Side-chain replacements in a nanobody against a Naegleria rhodanese domain-containing protein

Target sequence: MAKLITKQELSSLLQTNPSHVVLLDVREPSEYTSSDLPAIHSSAHNIPINTLKEAFHLNDTEFKNKYGFEKPKPTDSIVCYCKLGGRAQKATDTLAELGYENVRCFKGSASEWWSN

Starting nanobody sequence: DVQLQESGGGLVQAGGSLRLSCAASGSISRFQVMGWWRQAPGKEREFVARIYNDGVTILADSVKGRFTISIDSAENTLALQMNRLKPEDTAVYYCFAMDFKKYWGQGTQVTVSS

Backbone model:
Amino acid sequence: MAKLITKQELSSLLQTNPSHVVLLDVREPSEYTSSDLPAIHSSAHNIPINTLKEAFHLNDTEFKNKYGFEKPKPTDSIVCYCKLGGRAQKATDTLAELGYENVRCFKGSASEWWSN
Amino acid sequence: DVQLQESGGGLVQAGGSLRLSCAASGSISRFQVMGWWRQAPGKEREFVARIYNDGVTILADSVKGRFTISIDSAENTLALQMNRLKPEDTAVYYCFAMDFKKYWGQGTQVTVSS
Repeated sequence: MAKLITKQELSSLLQTNPSHVVLLDVREPSEYTSSDLPAIHSSAHNIPINTLKEAFHLNDTEFKNKYGFEKPKPTDSIVCYCKLGGRAQKATDTLAELGYENVRCFKGSASEWWSN
Repeated sequence: DVQLQESGGGLVQAGGSLRLSCAASGSISRFQVMGWWRQAPGKEREFVARIYNDGVTILADSVKGRFTISIDSAENTLALQMNRLKPEDTAVYYCFAMDFKKYWGQGTQVTVSS
């Protein structure tokens, strides 16, 4: 069962301790660079949902070379988001199946983040 | 509310440089993200670069190593330094800022001659 994080909780984390969470944007790259719904925080890393499982089978060196950041350890706190939440839920479930213990889904995703 | 105005566009030879500036009518520190998008005639608008309020930058692959985005706090401006310009960089360049509302500038023409 996927664990959830609210906008308020995520906003608080990102304001106080952004380095304590790995923030994954699982949208397509064109969405990640879009002006409509920009990545919700500068710390967000883009790994599209359809390549996420393959990405996490890479070793640490390959992962860092390909994605530009350290591969998360199974105990690291991870938050996944997308545009509307569906892909983020899949991402959270995928990482949990791979043994990641502290993965949460930001269900409202970029649409909720940037809403008035 | 907030108005964004670009400047610094013009005609330049391939290999040359230009610096674009974007002035805001209010303090730019209020925006979570600012950036530059461009549009060539008959093409879709494309991402060039963005900068978050913590100073982190993201650039499009096509401009990495050639363009630099920055904020000049003293001038209250967003800047785009464009080096080693190519004819393919010819476009109208738009300043963008967002704090839950989106703000666009009017655009400035950059033309790179071969």

The site comprises the target's helical Tyr32, Thr33 and Trp114 and its loop residues Ser34, Ser35, Asp36, Pro38, Ala39, His41, Ser42, Ser115 and Asn116. Nanobody positions are numbered sequentially, without an antibody scheme. All structures and outcomes here are computed predictions, unverified by experiment. Each step changes the baseline, the best design up to that point, and is compared with it.

What does Ile58Thr/Phe96Tyr do to the starting nanobody? Ile58 in CDR2 grazes the target's Tyr32, and Phe96 in CDR3 rests against its Ser35. The pair outperforms the start in silico and becomes the baseline. Thr58 has no stable contact, while Tyr96 keeps the packing and adds a hydrogen bond to the Ser35 backbone. The nanobody's Lys102 loses its bond to the target's Asp36 backbone. Either replacement could account for the gain.

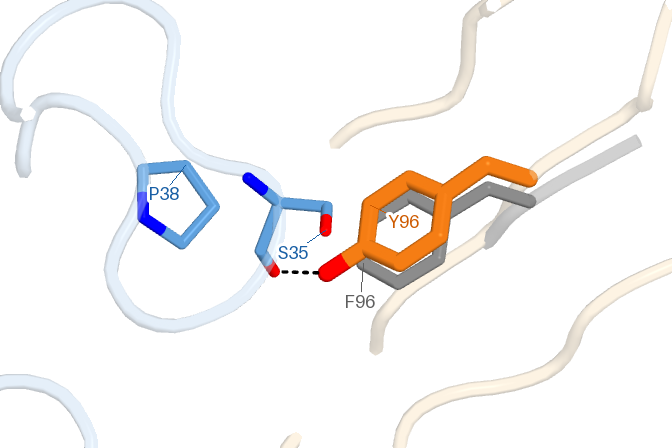
Phe96Tyr beside the target's Ser35 and Pro38, with the old side chain gray, the new one orange and target residues blue. Only one of the repeated predictions is pictured each time, with dashes for its possible hydrogen bonds; a bond that most other predictions lack is treated as absent in the text.

How does Tyr52Ser/Asp54Glu fare in CDR2? Tyr52 hydrogen-bonds to the target's Ala39 backbone and lies against His41 and Ser42, while Asp54 hydrogen-bonds to Ser42. The step is predicted to be severely damaging, and no reliable binding pose emerges. Serine may leave a gap where the ring was, or the longer glutamate may overshoot its partner.

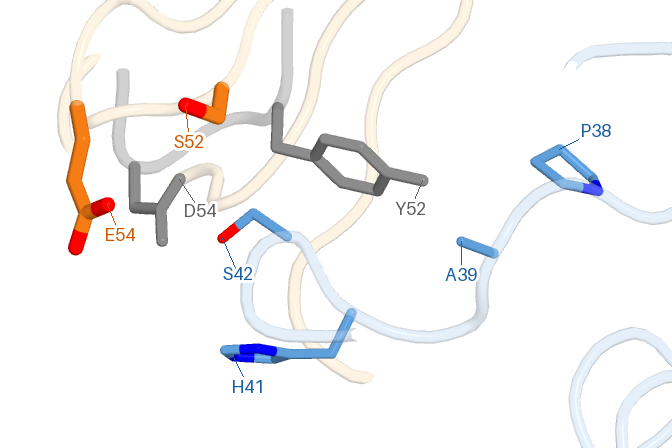
Tyr52Ser/Asp54Glu near the target's Pro38, Ala39, His41 and Ser42.

What happens with Phe100Leu? In this baseline, Phe100 of CDR3 leans on the target's Trp114. The variant underperforms in silico by a wide margin and cannot be placed with confidence. Losing contact between aromatic rings is a possible cause, though one that may apply only to this baseline.

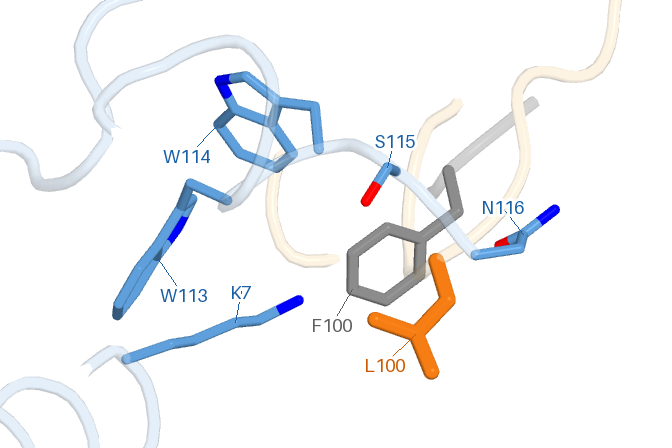
Phe100Leu near the target's Trp113, Trp114, Ser115 and Asn116.

And Tyr52Phe? This removes only the hydroxyl from the CDR2 residue that bonds to the target's Ala39 backbone and touches His41 and Ser42. It is predicted to be advantageous and is carried forward. Phe52 gives up the hydrogen bond but packs against all of those residues. The ring seems to be what matters, perhaps fitting better without a polar group to accommodate.

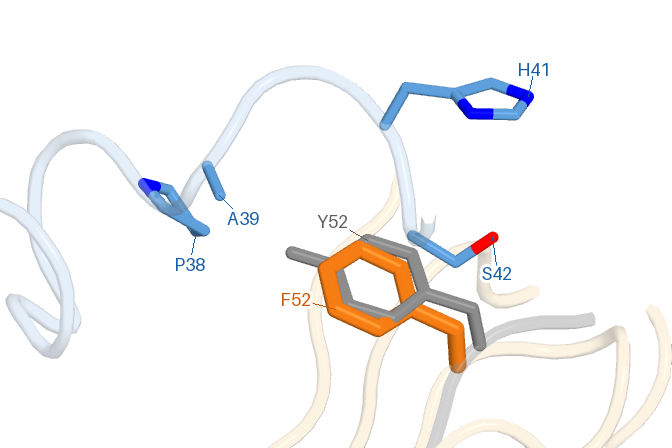
Tyr52Phe beside the target's Ala39, His41 and Ser42.

What is the effect of Lys102Phe? Lys102 in CDR3 lies along the target's Asp36 and forms a salt bridge with it. A heavily damaging effect is predicted, with no dependable pose. A neutral ring cannot pair with a carboxylate, so the lost charge is the likely reason.

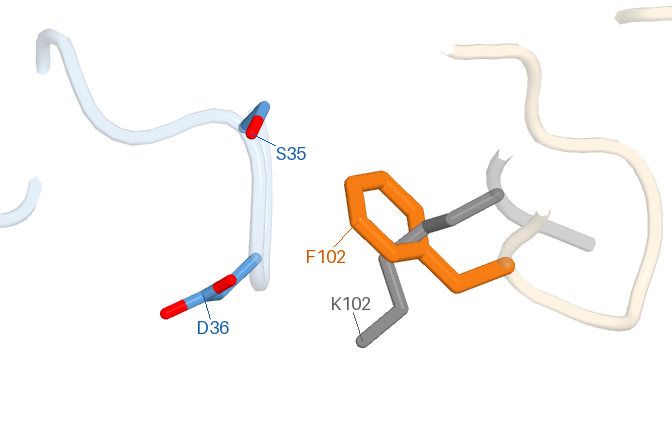
Lys102Phe near the target's Ser35 and Asp36.

How does the nanobody respond to Asp99Ala? Asp99 in CDR3 only brushes the target's Trp114. The variant badly underperforms in silico, and its placement is uncertain. So faint a contact does not explain the result; the aspartate may instead help shape its own loop.

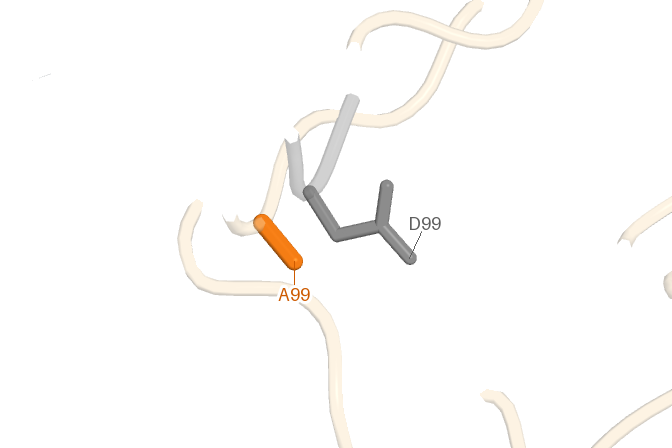
Asp99Ala, with no target residue close enough to be drawn.

What comes of Met98Asp/Lys102His in CDR3? Met98 nestles against the target's Pro38 and Trp114, and Lys102 pairs with its Asp36. Together the replacements are predicted to be very damaging, leaving no trustworthy complex. Aspartate brings charge to a nonpolar patch, and histidine is shorter than lysine and mostly neutral, so either could be responsible.

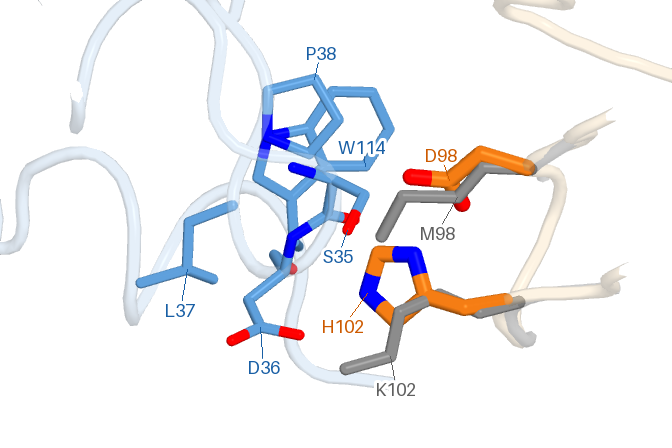
Met98Asp/Lys102His laid onto the earlier design's pose, near the target's Asp36, Pro38 and Trp114.

Where does Val56Asn/Asp99Leu lead? Val56 in CDR2 sits against the target's Ser42, while Asp99 skims its Trp114. In silico the pair underperforms sharply, without settling into a credible pose. Removing Asp99 may again disturb CDR3, although the polar asparagine could also spoil the packing at Ser42.

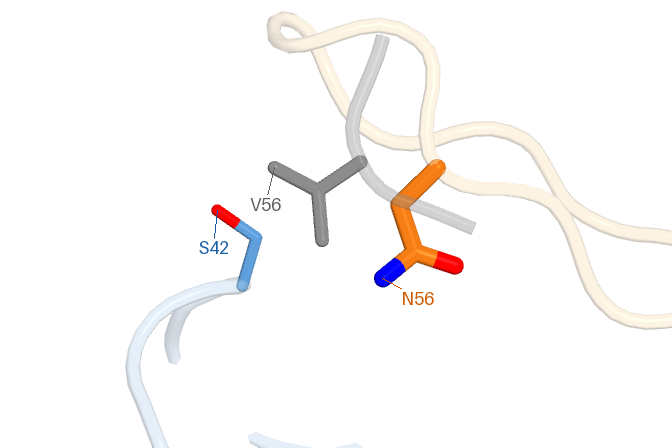
Val56Asn beside the target's Ser42.

What does Phe100Leu do now that the baseline carries Phe52? Here Phe100 rests on the target's Asn116 rather than Trp114. The replacement is predicted to be tolerated, with essentially no change, and the baseline stays. Leu100 lightly touches Trp114, Ser115 and Asn116. The ring may matter less once it has moved off the tryptophan, a reminder that one replacement can behave differently in different backgrounds.

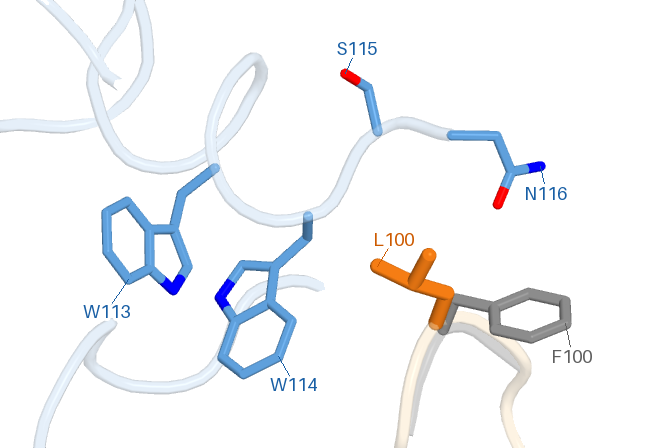
Phe100Leu near the target's Trp113, Trp114, Ser115 and Asn116.

How does Arg50Lys/Phe52Val play out in CDR2? Arg50 hydrogen-bonds to the backbone of the target's Tyr32, and Phe52 covers Ala39, His41 and Ser42. The prediction is strongly damaging, with no convincing arrangement of the chains. Lysine keeps the charge but lacks arginine's reach and flat bonding group, while valine offers less surface than a ring. Their effects cannot be separated.

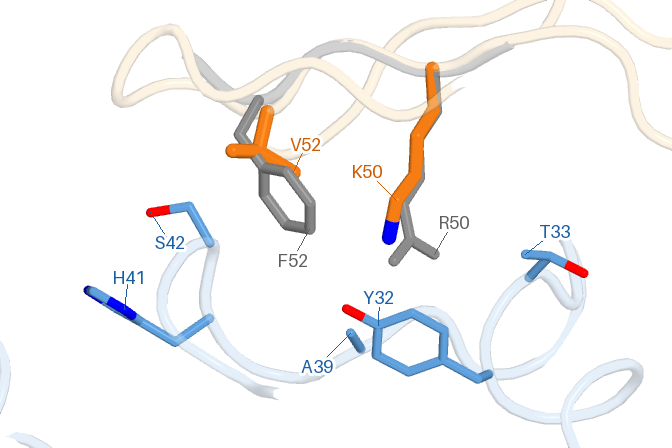
Arg50Lys/Phe52Val laid onto the earlier design's pose, near the target's Tyr32, Ala39, His41 and Ser42.

What about Gln32Tyr/Tyr96Leu? The nanobody's Gln32, in CDR1, meets the target's Trp114, and Tyr96 packs against Ser35 and bonds to its backbone. This variant greatly underperforms the baseline in silico, and its pose is unresolved. The new tyrosine may crowd Trp114, or leucine may be a poor substitute for a flat ring at Ser35.

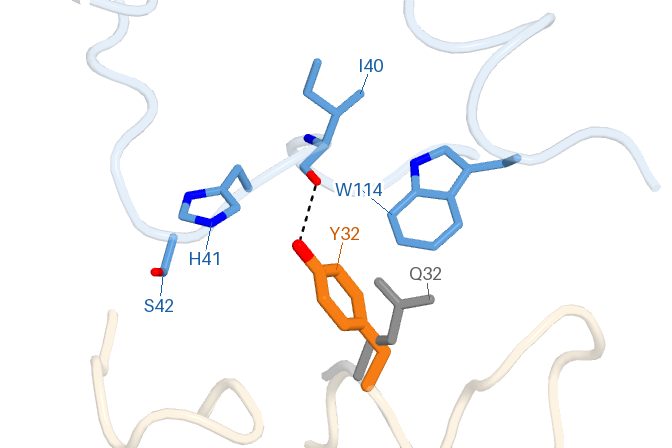
Gln32Tyr near the target's Ile40, His41, Ser42 and Trp114.

What follows from Tyr96Phe/Phe100Leu? Tyr96 has its packing and backbone hydrogen bond at the target's Ser35, and Phe100 touches Asn116. The combination outperforms the baseline in silico and replaces it. Phe96 retains the packing without the bond, and Leu100 settles against Trp114 and Asn116. In this design the nanobody's Lys102 again bonds to the Asp36 backbone, and its Arg50 also packs on the target's Tyr32. Since Phe100Leu alone was neutral on the same baseline, the gain probably comes from restoring Phe96 or from the two together.

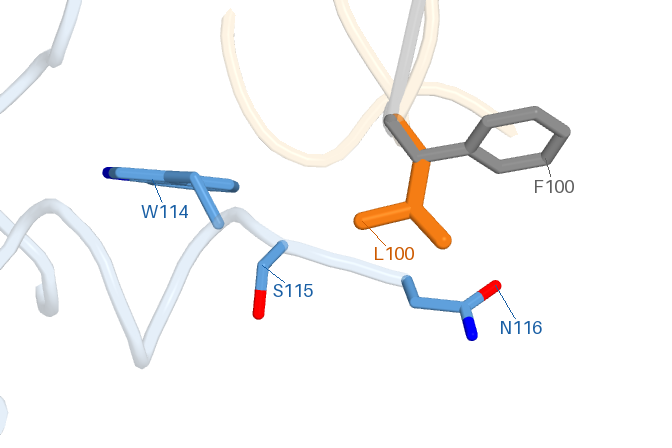
Phe100Leu beside the target's Trp114, Ser115 and Asn116.

How does Phe52Leu/Phe96Tyr compare? Phe52 spans the target's Ala39, His41 and Ser42, and Phe96 lies on Ser35. The step is predicted to be highly damaging and yields no reliable pose. Leucine may cover the loop less well than a ring, but Tyr96 could contribute, since the previous baseline did better when it was replaced alongside Phe100.

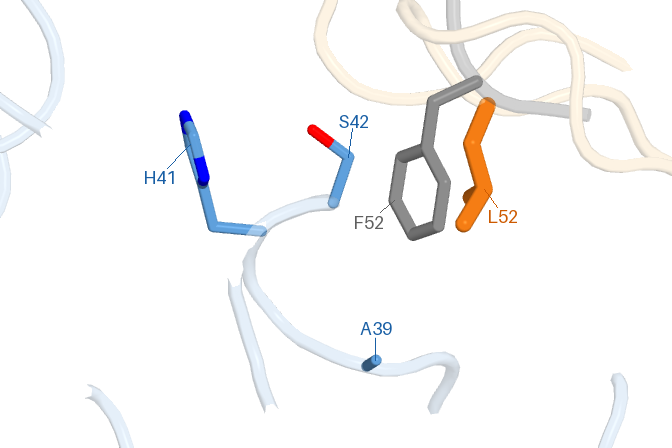
Phe52Leu near the target's Ala39, His41 and Ser42.

And Phe52Leu/Leu100Phe? This alters the same CDR2 ring along with Leu100, which contacts the target's Trp114 and Asn116. The variant underperforms steeply in silico, with its position on the target in doubt. Earlier baselines accommodated Phe100, so suspicion falls more on Leu52, though it is not tested alone.

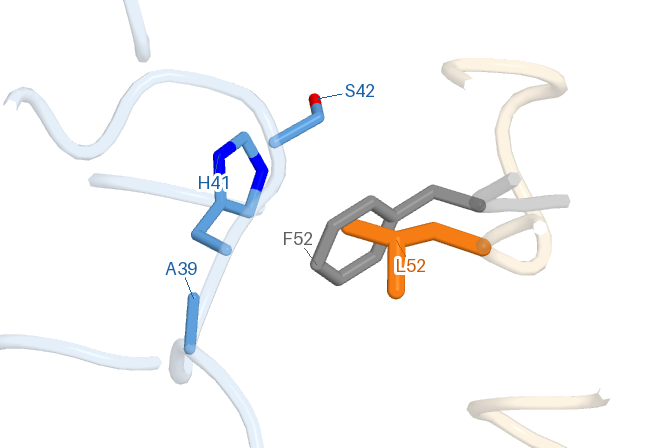
Phe52Leu with the target's Ala39, His41 and Ser42.

What results from Arg50Tyr/Phe52Leu? Arg50 packs against the target's Tyr32 and bonds to its backbone, while Phe52 sits on Ala39, His41 and Ser42. The pair is predicted to be deeply damaging, and no firm pose is found. Tyrosine is unlikely to reproduce arginine's bonding geometry, and the ring at 52 is missing again; either may be enough.

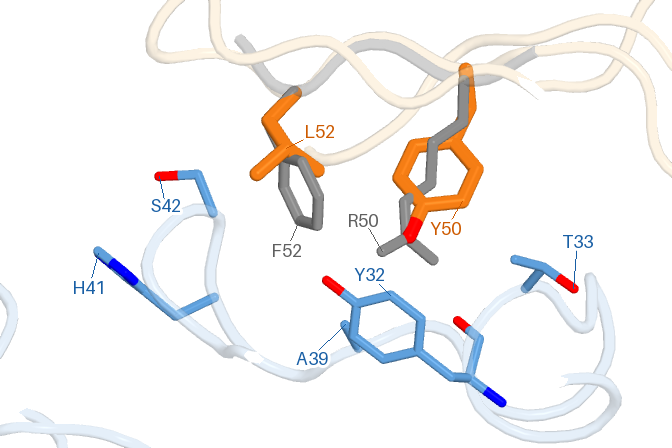
Arg50Tyr/Phe52Leu laid onto the earlier design's pose, near the target's Tyr32, Ala39, His41 and Ser42.

What does Val33Tyr bring to CDR1? Val33 fits against the target's Pro38. The replacement underperforms in silico by a long way. Tyr33 still touches Pro38, and the nanobody's Lys102 gains a hydrogen bond to the Ser35 backbone, but Phe52 loses its contact with Ala39. The larger side chain probably nudges the interface out of its close fit.

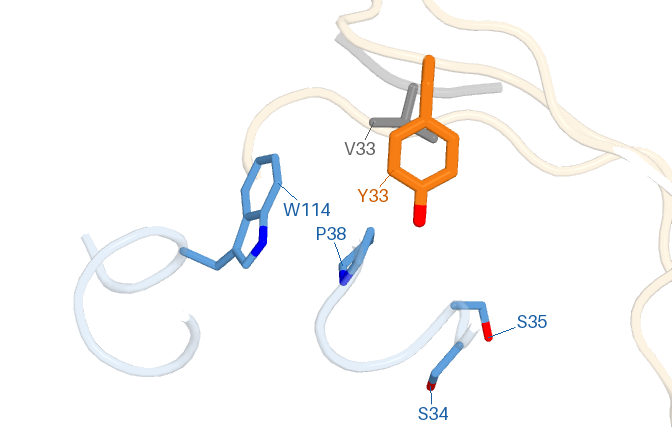
Val33Tyr near the target's Ser34, Ser35, Pro38 and Trp114.

How does Lys102Leu turn out? Lys102 engages the target's Asp36 through packing, a salt bridge and a backbone hydrogen bond. Leucine is predicted to be severely damaging, with no assured pose. As with phenylalanine, a nonpolar side chain apparently cannot make up for the positive charge.

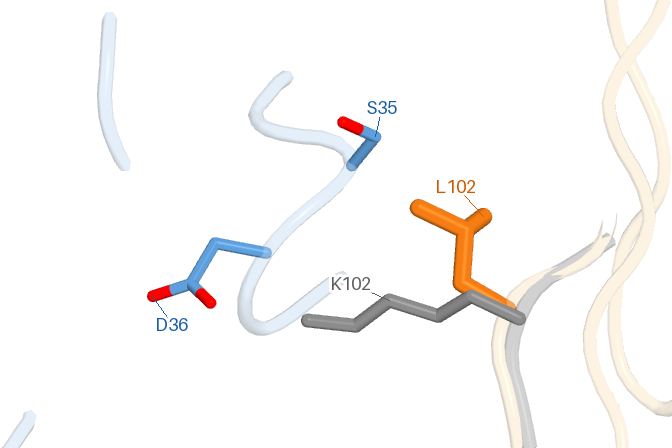
Lys102Leu laid onto the earlier design's pose, near the target's Ser35 and Asp36.

What does Asp54Asn/Phe96Tyr change? Asp54 hydrogen-bonds to the target's Ser42, and Phe96 contacts Ser35. In silico the variant underperforms drastically and has no well-defined pose. Neutral asparagine may be a weaker partner for the serine hydroxyl, or Tyr96 may not suit this baseline.

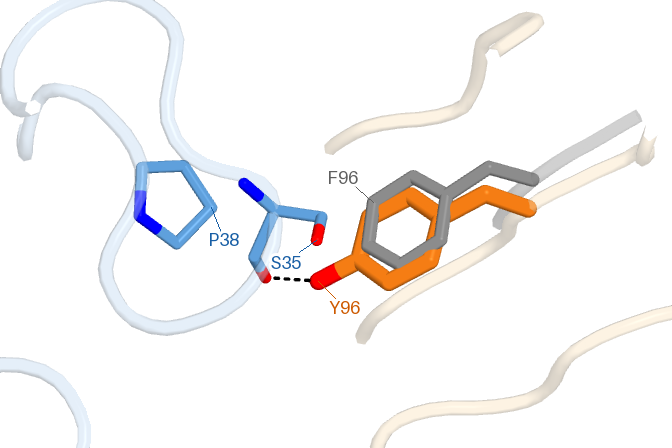
Phe96Tyr near the target's Ser35 and Pro38.

Which design is best overall? It is the baseline reached with Tyr96Phe/Phe100Leu, which differs from the start by Tyr52Phe/Ile58Thr/Phe100Leu. It far outperforms the start in silico, and its interface is predicted with confidence.

Final nanobody sequence: DVQLQESGGGLVQAGGSLRLSCAASGSISRFQVMGWWRQAPGKEREFVARIFNDGVTTLADSVKGRFTISIDSAENTLALQMNRLKPEDTAVYYCFAMDLKKYWGQGTQVTVSS

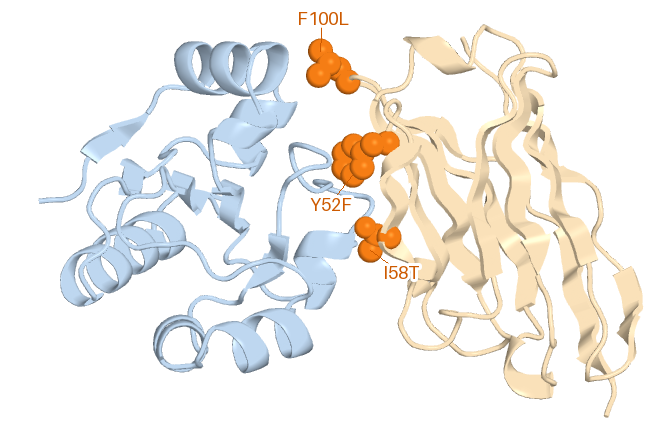
The whole final complex, with the target pale blue, the nanobody pale orange and side chains that differ from the start as orange spheres.

What does this target want from a binder? The predictions most clearly favor phenylalanine at nanobody position 52 against the target's Ala39, His41 and Ser42, lysine at 102 opposite Asp36, and compact valine at 33 against Pro38. They also favor keeping Asp99, despite its minimal contact. Phe96 on Ser35 and Leu100 on Trp114 and Asn116 do well together, although leucine's value depends on the background.

On less direct evidence from paired replacements, the predictions favor keeping the hydrogen bonds from Arg50 to the target's Tyr32 and from Asp54 to Ser42, and the packing of Met98 on Pro38 and Trp114, Gln32 on Trp114 and Val56 on Ser42. The framework adds untested contacts, with Trp37 and Trp104 on Ser35 and Phe47 on Thr33.

The predictions argue against neutralizing position 102, enlarging 33 to tyrosine or replacing Asp99, and every variant without a ring at 52 does poorly. Extra hydrogen bonds are no guarantee: the favored design has rings without hydroxyls at both 52 and 96.